# Fitting a nanobody to a DUF1573 domain

This site on the DUF1573 domain-containing protein from Bacteroidales poses a mixed chemical problem. Hydrophobic strand residues lie among loops carrying acids, lysines and threonines, so a binder has to cover greasy surface while compensating the polar groups it strips of water. All structures and binding effects here come from computation, and none has been measured.

Target sequence: MKHLMLLLSVFFISIATCGAKKQDNNGTPDILFEEVSHDFGRIPEKGGNVTHDFYFTNTGTAPLVIVTVSASCGCTTPKFTEKPIAPGKREKISITYSPNQRPGEFSKNAYVRTNIKGPNKKITLKIKGFVVPANK

Starting nanobody: QLQLVESGGGLVQPGGSLRLSCEASGFTFSKNKMAWYRQAPGKQRELVAFITSDGRTYYADSVKGRFTISRDNAKNTVYLQMNSLRPEDTAIYYCAKAYYTPDDTYELYWGKGTPVTVSS

Backbone model:
Amino acid sequence: MKHLMLLLSVFFISIATCGAKKQDNNGTPDILFEEVSHDFGRIPEKGGNVTHDFYFTNTGTAPLVIVTVSASCGCTTPKFTEKPIAPGKREKISITYSPNQRPGEFSKNAYVRTNIKGPNKKITLKIKGFVVPANK
Amino acid sequence: QLQLVESGGGLVQPGGSLRLSCEASGFTFSKNKMAWYRQAPGKQRELVAFITSDGRTYYADSVKGRFTISRDNAKNTVYLQMNSLRPEDTAIYYCAKAYYTPDDTYELYWGKGTPVTVSS
Repeated sequence: MKHLMLLLSVFFISIATCGAKKQDNNGTPDILFEEVSHDFGRIPEKGGNVTHDFYFTNTGTAPLVIVTVSASCGCTTPKFTEKPIAPGKREKISITYSPNQRPGEFSKNAYVRTNIKGPNKKITLKIKGFVVPANK
Repeated sequence: QLQLVESGGGLVQPGGSLRLSCEASGFTFSKNKMAWYRQAPGKQRELVAFITSDGRTYYADSVKGRFTISRDNAKNTVYLQMNSLRPEDTAIYYCAKAYYTPDDTYELYWGKGTPVTVSS
């Protein structure tokens, strides 16, 4: 009635074997965005900031890193994770636009740089819309 | 030069199945990932599934377990098998690929789309 201990040791060895698989570090990161452009439509000048999330997936075989996201206007604020993104993982870049004191049509770019190899790999995220002037 | 032609859409009852096809030309198909997107009336276009050049697949949560993406590199064709269809799957379905232009700018290229209607 004391032979159950042998089964536990065999089970424990099986778990340890499953955890020993090495990640292939010879792969390449790659990226697929769900969209690269967003239209906020008409937004009120005094209605506060608006944010759109640009989702993407690492379609590669190595960790993907968002190195920078830059915009040329203080009206446009990117937010992104600096942590490596595992193969198959979905993540986002958030772009926030500030309409205050900016009535009229807008079209703004955010430029994404990643660790994907190659010269001049430019990923541009675009936001657009129309800021409805405050009455009076 | 770059061309994606979708087919296989149509009208189907809830619980039914459809198989979409996308024939590709103008690039080295076997070295490129391919994707299916959809756009329902009044909604933004959304990613449904993609398949990498080495056959890895990814699905949106709303279709996981019901849809299967596959590819045939000999025919330059990507497929979307859609099972257990629901009225909320009603959309225009687009074949798509990401690519870098000659000046190395990331872009998304879309086919013409194939309409799918799931009657309720």

Numbering is sequential along each chain and follows no antibody scheme. Each variant is built on, and compared with, the best design so far, called the incumbent.

## CDR3 and the target's lysine-rich stretch

For phenylalanine in place of the binder's Tyr106, the model expects binding to fall sharply. The tyrosine lies against target Phe33, Val36 and Ile123, hydrogen-bonds to the Phe33 backbone, and pairs its main chain with that of Lys122. The variant has no reliable docked structure, but since only a hydroxyl is removed, that group probably matters.

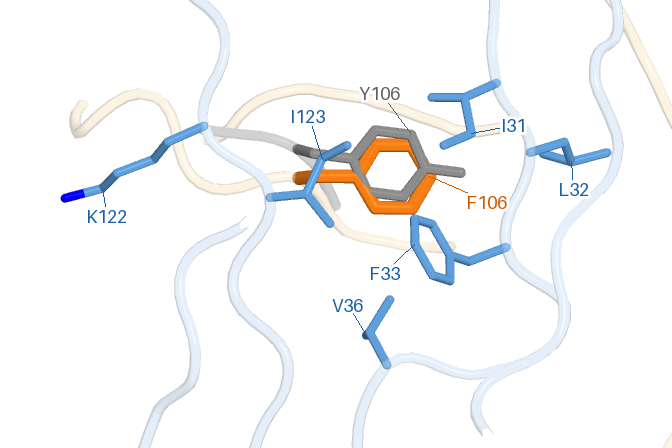
Phenylalanine (orange) in place of Tyr106 (gray), with target residues including Phe33, Val36 and Ile123 in blue. Only one of the repeated predictions is pictured each time, with dashes for its possible hydrogen bonds; a bond that most other predictions lack is treated as absent in the text.

Predicted binding with isoleucine in place of Thr105 is essentially unchanged. Either residue only grazes target Lys122, so extra hydrophobic surface seems to have little to work with. The starting design stays.

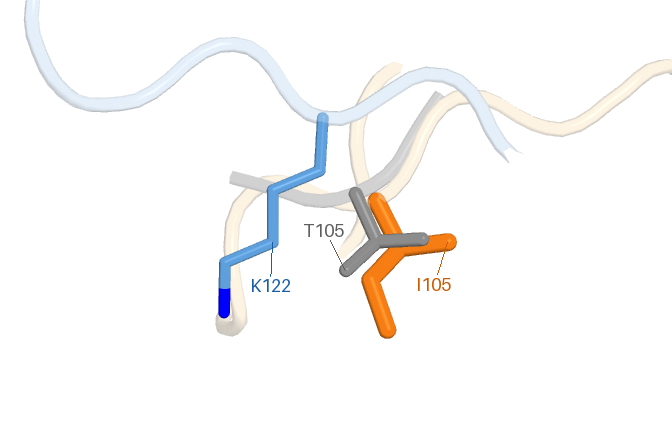
Isoleucine in place of Thr105, with target Lys122.

The variant with tryptophan in place of Tyr100 gets a computed verdict of beneficial. Tyrosine rests on target Lys121 alone, whereas tryptophan extends over Lys122 and Ile123 too. The larger ring plausibly suits both the isoleucine and the hydrocarbon stems of the lysines. Binder Asp104 also gains packing and a salt bridge with Lys121. This variant becomes the incumbent.

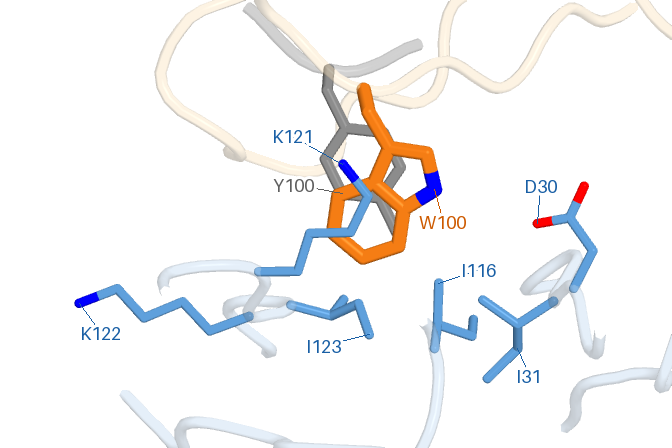
Tryptophan in place of Tyr100, with target Ile116, Lys121, Lys122 and Ile123.

With tyrosine in place of Asp104, binding is expected to drop. Aspartate touches target Asn120, forms the salt bridge with Lys121 and shares a backbone hydrogen bond with Lys122. Tyrosine spreads across Pro119, Asn120 and Lys121 but loses both polar links, apparently a poor trade.

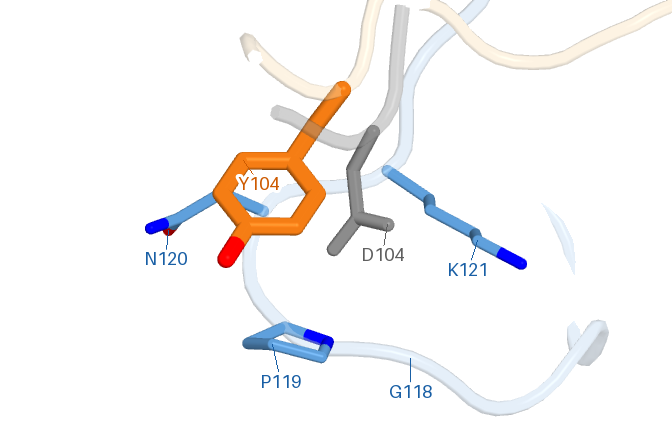
Tyrosine in place of Asp104, with target Pro119, Asn120 and Lys121.

Modelled binding with glycine in place of Asp104 stays about level. The backbone bond to target Lys122 survives, while the salt bridge, the local packing and some contacts elsewhere disappear. The salt bridge therefore looks dispensable, at least with a residue this flexible. The incumbent keeps Asp104.

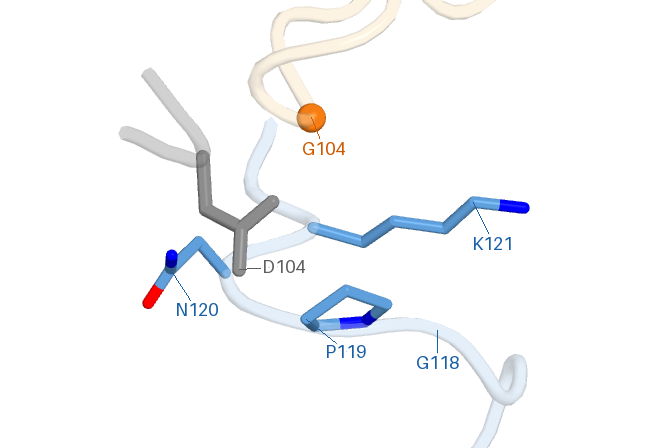
Glycine in place of Asp104, with the target loop from Gly118 to Lys121.

## CDR2 and the target loops flanking the site

Alanine in place of Tyr58 is judged inconsequential for predicted binding. The tyrosine leans on target Thr57 and Gly88, and alanine makes no lasting contact, which suggests that this ring contributes little. The mutation is not carried forward.

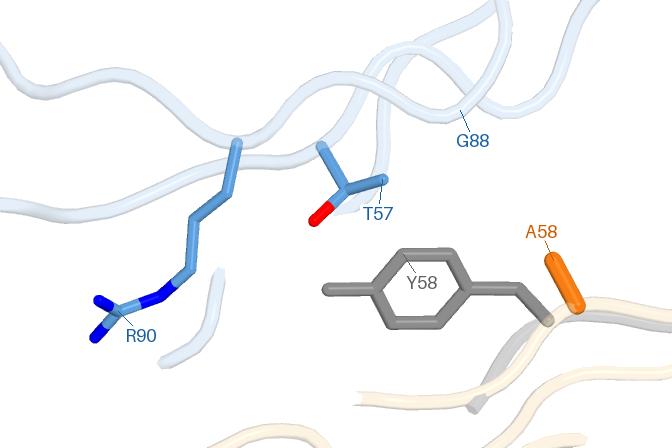
Alanine in place of Tyr58, with target Thr57, Gly88 and Arg90.

For leucine in place of Phe50, the model expects weaker binding. Phenylalanine covers target Leu32, Thr57 and Thr59, where threonine methyl groups extend the nonpolar surface. Leucine lets go of Thr57, a possible cause of the loss, though several contacts shift elsewhere too.

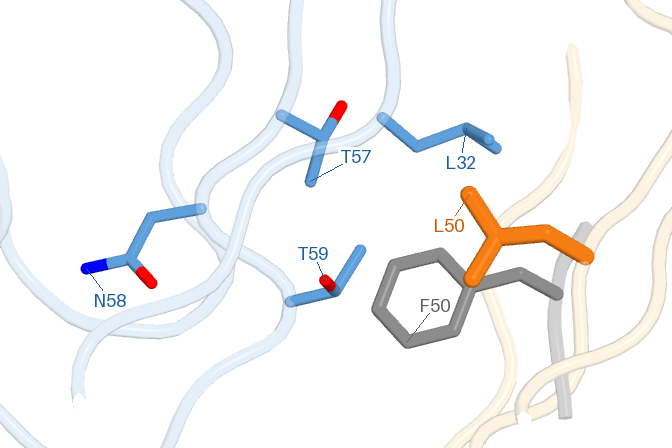
Leucine in place of Phe50, with target Leu32, Thr57 and Thr59.

Back in CDR3, predicted binding with serine in place of Asp104 is reduced. Serine keeps the backbone bond to target Lys122, touches Lys121 and adds a hydrogen bond to the Pro119 backbone. The salt bridge goes, as does a bond from binder Tyr106 to the backbone of target Ile31. Because glycine is tolerated, lost charge alone cannot explain this; serine may hold the loop in a less suitable position.

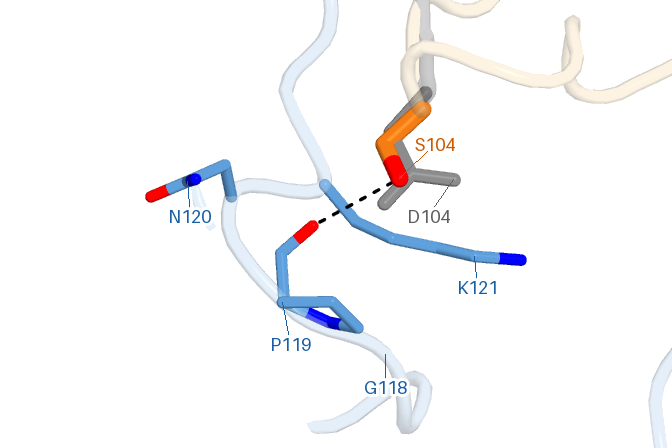
Serine in place of Asp104, with target Pro119, Asn120 and Lys121.

Asparagine in place of Arg56 comes out as detrimental in the model. Arginine hydrogen-bonds to the backbone of target Thr59 and lies against Thr61. Asparagine can also donate hydrogen bonds, but it finds no stable partner, presumably because it is too short. A new contact between binder Leu47 and target Thr57 does not make up the difference.

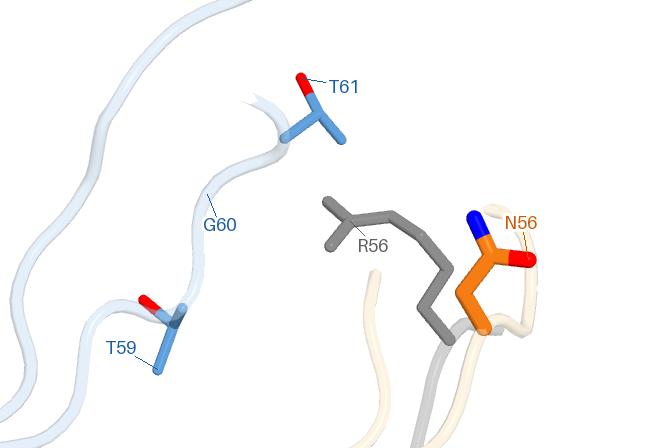
Asparagine in place of Arg56, with target Thr59, Gly60 and Thr61.

## Around the target strand from Ile31 to Phe33

With asparagine in place of the binder's Lys33, binding is expected to fall steeply. This CDR1 lysine forms a salt bridge with target Asp30 while lying along Leu32 and Thr59. Asparagine has neither the charge nor the length for that double role. That is a likely explanation, although the variant cannot be placed on the target with confidence.

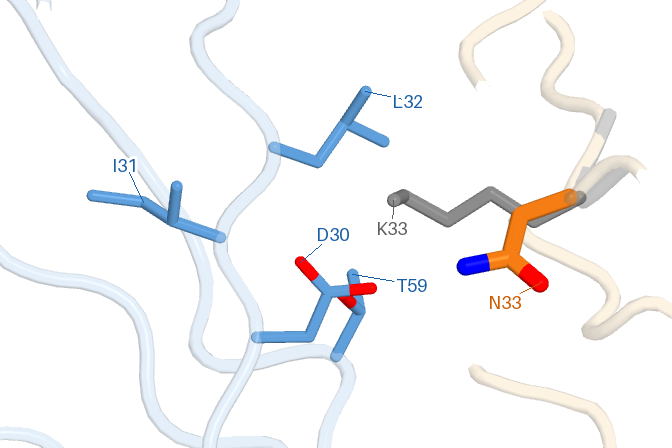
Asparagine in place of Lys33, laid onto the earlier design's pose, with target Asp30, Leu32 and Thr59.

Computed binding with histidine in place of Leu108 is much the same. Leucine touches target Val36, while histidine instead meets Phe33 and hydrogen-bonds to its backbone. Elsewhere, binder Lys33 gains a bond to the target Ile31 backbone, and some packing on target Leu32 and Thr61 is lost. The changes seem to cancel, and the incumbent stands.

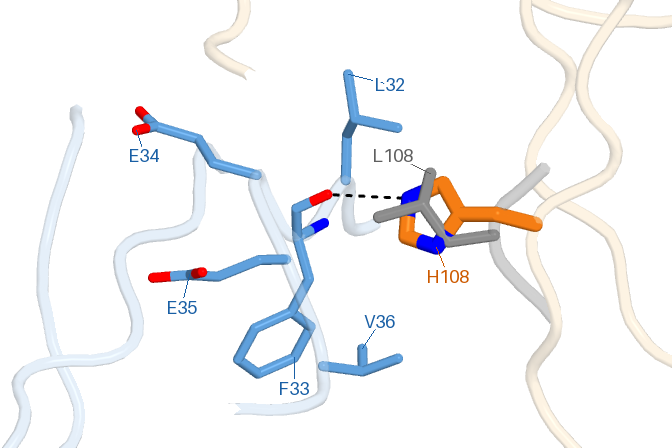
Histidine in place of Leu108, with target Phe33 and Val36.

The predicted verdict on isoleucine in place of Phe50 is neutral. Isoleucine retains target Leu32, Thr57 and Thr59, so an aromatic ring appears optional. The shifts elsewhere match those seen with leucine, which points to coverage of Thr57 as the difference between the two isomers. With nothing gained, Phe50 stays.

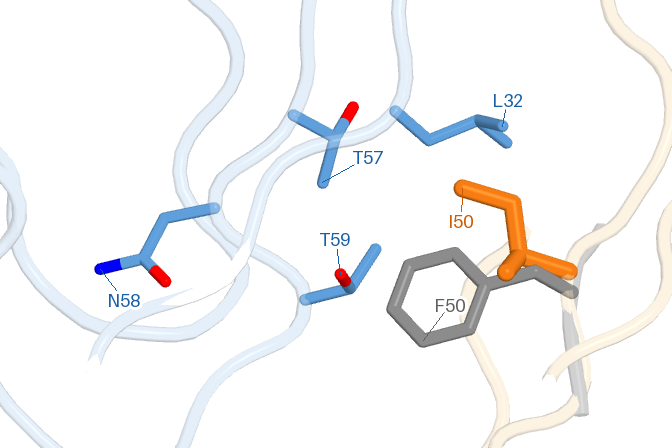
Isoleucine in place of Phe50, with target Leu32, Thr57 and Thr59.

## CDR3 over target Val36 and Ile123

For glutamate in place of Tyr106, the model expects a large loss of binding. In the incumbent, tyrosine bonds to the backbones of target Ile31 and Phe33 and nestles among those residues, Val36 and Ile123. No dependable pose emerges for the variant, but a carboxylate would probably be costly to bury in such hydrophobic surroundings.

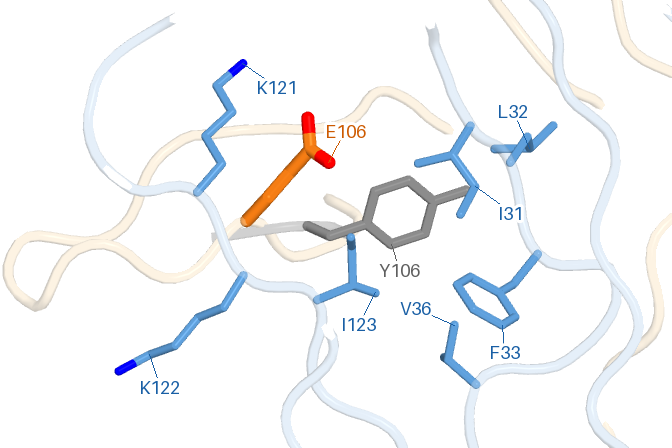
Glutamate in place of Tyr106, with target Ile31, Phe33, Val36 and Ile123.

Predicted binding with arginine in place of Trp100 is greatly reduced. Arginine touches target Pro119 and bonds to the Pro119 and Lys122 backbones, but gives up the indole's packing from Lys121 to Ile123. Binder Asp104 loses its salt bridge too. The new hydrogen bonds apparently cannot replace a broad ring, and a positive charge beside lysines may add to the cost.

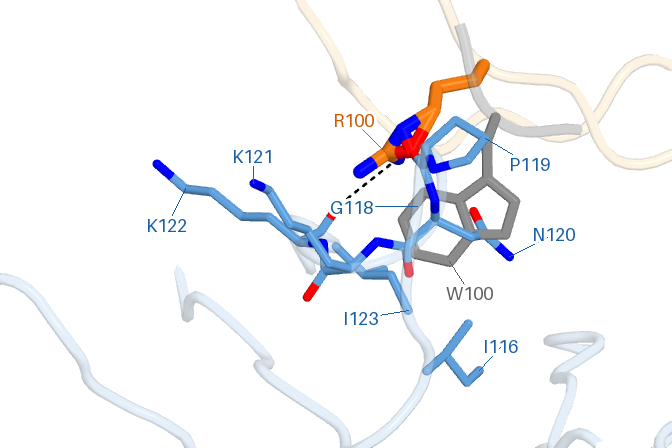
Arginine in place of Trp100, with target Pro119, Lys121, Lys122 and Ile123.

Methionine in place of Leu108 is rated inconsequential by the model. It keeps target Val36 and adds Phe33, but the cost of ordering a flexible chain may offset the extra contact. The incumbent is unchanged.

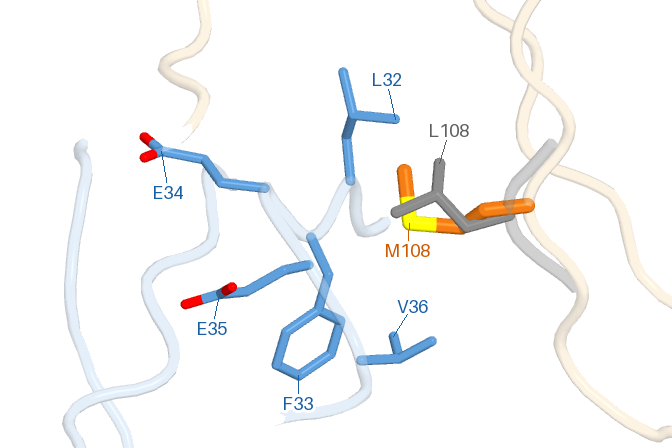
Methionine in place of Leu108, with target Phe33 and Val36.

With phenylalanine in place of Leu108, binding is expected to rise. The ring keeps target Val36 and reaches Leu32, which leucine, histidine and methionine all miss. Binder Lys33 gains its bond to the target Ile31 backbone, while binder Tyr37, Arg56 and Tyr58 each shed some packing. The same Lys33 bond appears with histidine and brings no net benefit, so the rigid ring against Leu32 is the likelier cause. This variant, carrying Trp100 and Phe108, becomes the incumbent.

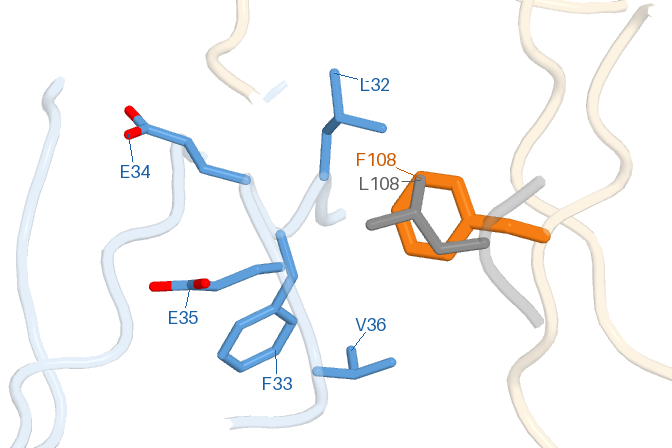
Phenylalanine in place of Leu108, with target Leu32 and Val36.

Modelled binding with tyrosine in place of Trp100, a reversion, is lower. Tryptophan now spans target Ile116, Lys121, Lys122 and Ile123, and tyrosine retreats to Lys121. The larger ring thus seems to remain useful alongside Phe108.

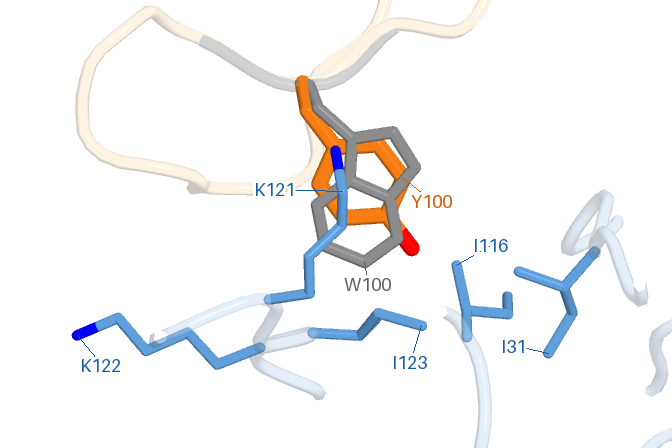
Tyrosine in place of Trp100, with target Ile116, Lys121, Lys122 and Ile123.

The computed verdict on leucine in place of Tyr106 is strongly detrimental. Leucine preserves the backbone pairing with target Lys122 and contact with Ile123, but loses the hydrogen bonds to Ile31 and Phe33 and the packing on Phe33 and Val36. New contacts from binder Leu47 and Trp100 do not rescue it. Together with phenylalanine and glutamate, this suggests that the position needs a ring that delivers a hydroxyl to the target backbone.

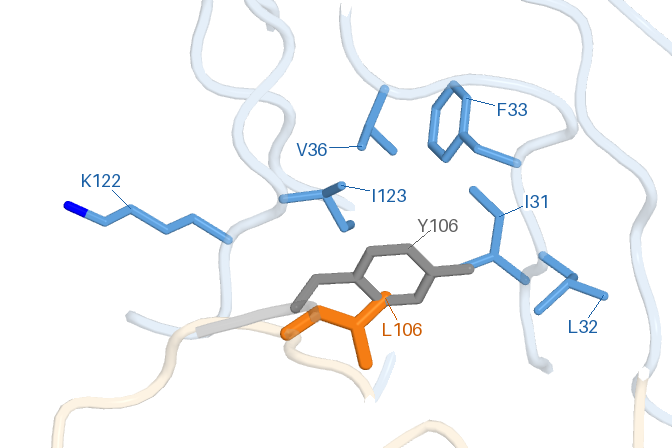
Leucine in place of Tyr106, with target Ile31, Phe33, Val36 and Ile123.

## The whole interface

The best design has tryptophan in place of Tyr100 and phenylalanine in place of Leu108. It is predicted to bind far better than the starting nanobody, with a confidently modelled interface.

Final sequence: QLQLVESGGGLVQPGGSLRLSCEASGFTFSKNKMAWYRQAPGKQRELVAFITSDGRTYYADSVKGRFTISRDNAKNTVYLQMNSLRPEDTAIYYCAKAYWTPDDTYEFYWGKGTPVTVSS

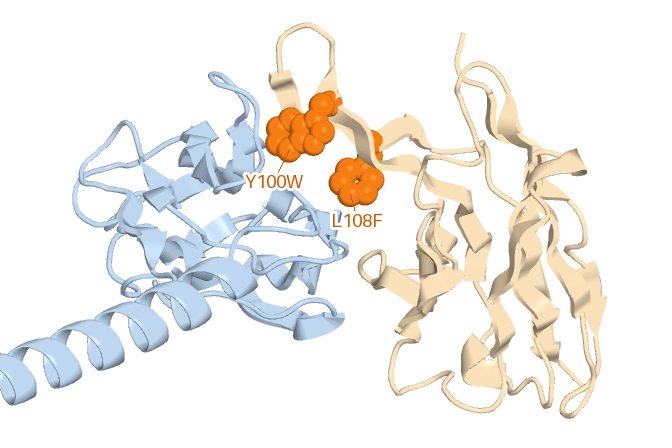
The final complex, with the target pale blue, the binder pale orange, and the Trp100 and Phe108 side chains as orange spheres.

The predictions favor an aromatic CDR3 with a distinct job for each ring. Tyr106 joins hydrophobic packing to hydrogen bonds with the backbones of target Ile31 and Phe33. Trp100 covers target Ile116 and the stretch from Lys121 to Ile123, and Phe108 bridges target Leu32 and Val36.

Elsewhere on the binder, they favor lysine at 33 opposite target Asp30, a long hydrogen-bond donor such as arginine at 56, and phenylalanine or isoleucine at 50 to reach target Thr57. Position 104 accepts aspartate or glycine, while 58 and 105 tolerate the one mutation tried at each.

The largest predicted losses come from replacing Tyr106, shortening Lys33 to asparagine, or putting arginine at 100 beside the target's lysines. Leucine at 50, asparagine at 56, and serine or tyrosine at 104 are also best avoided.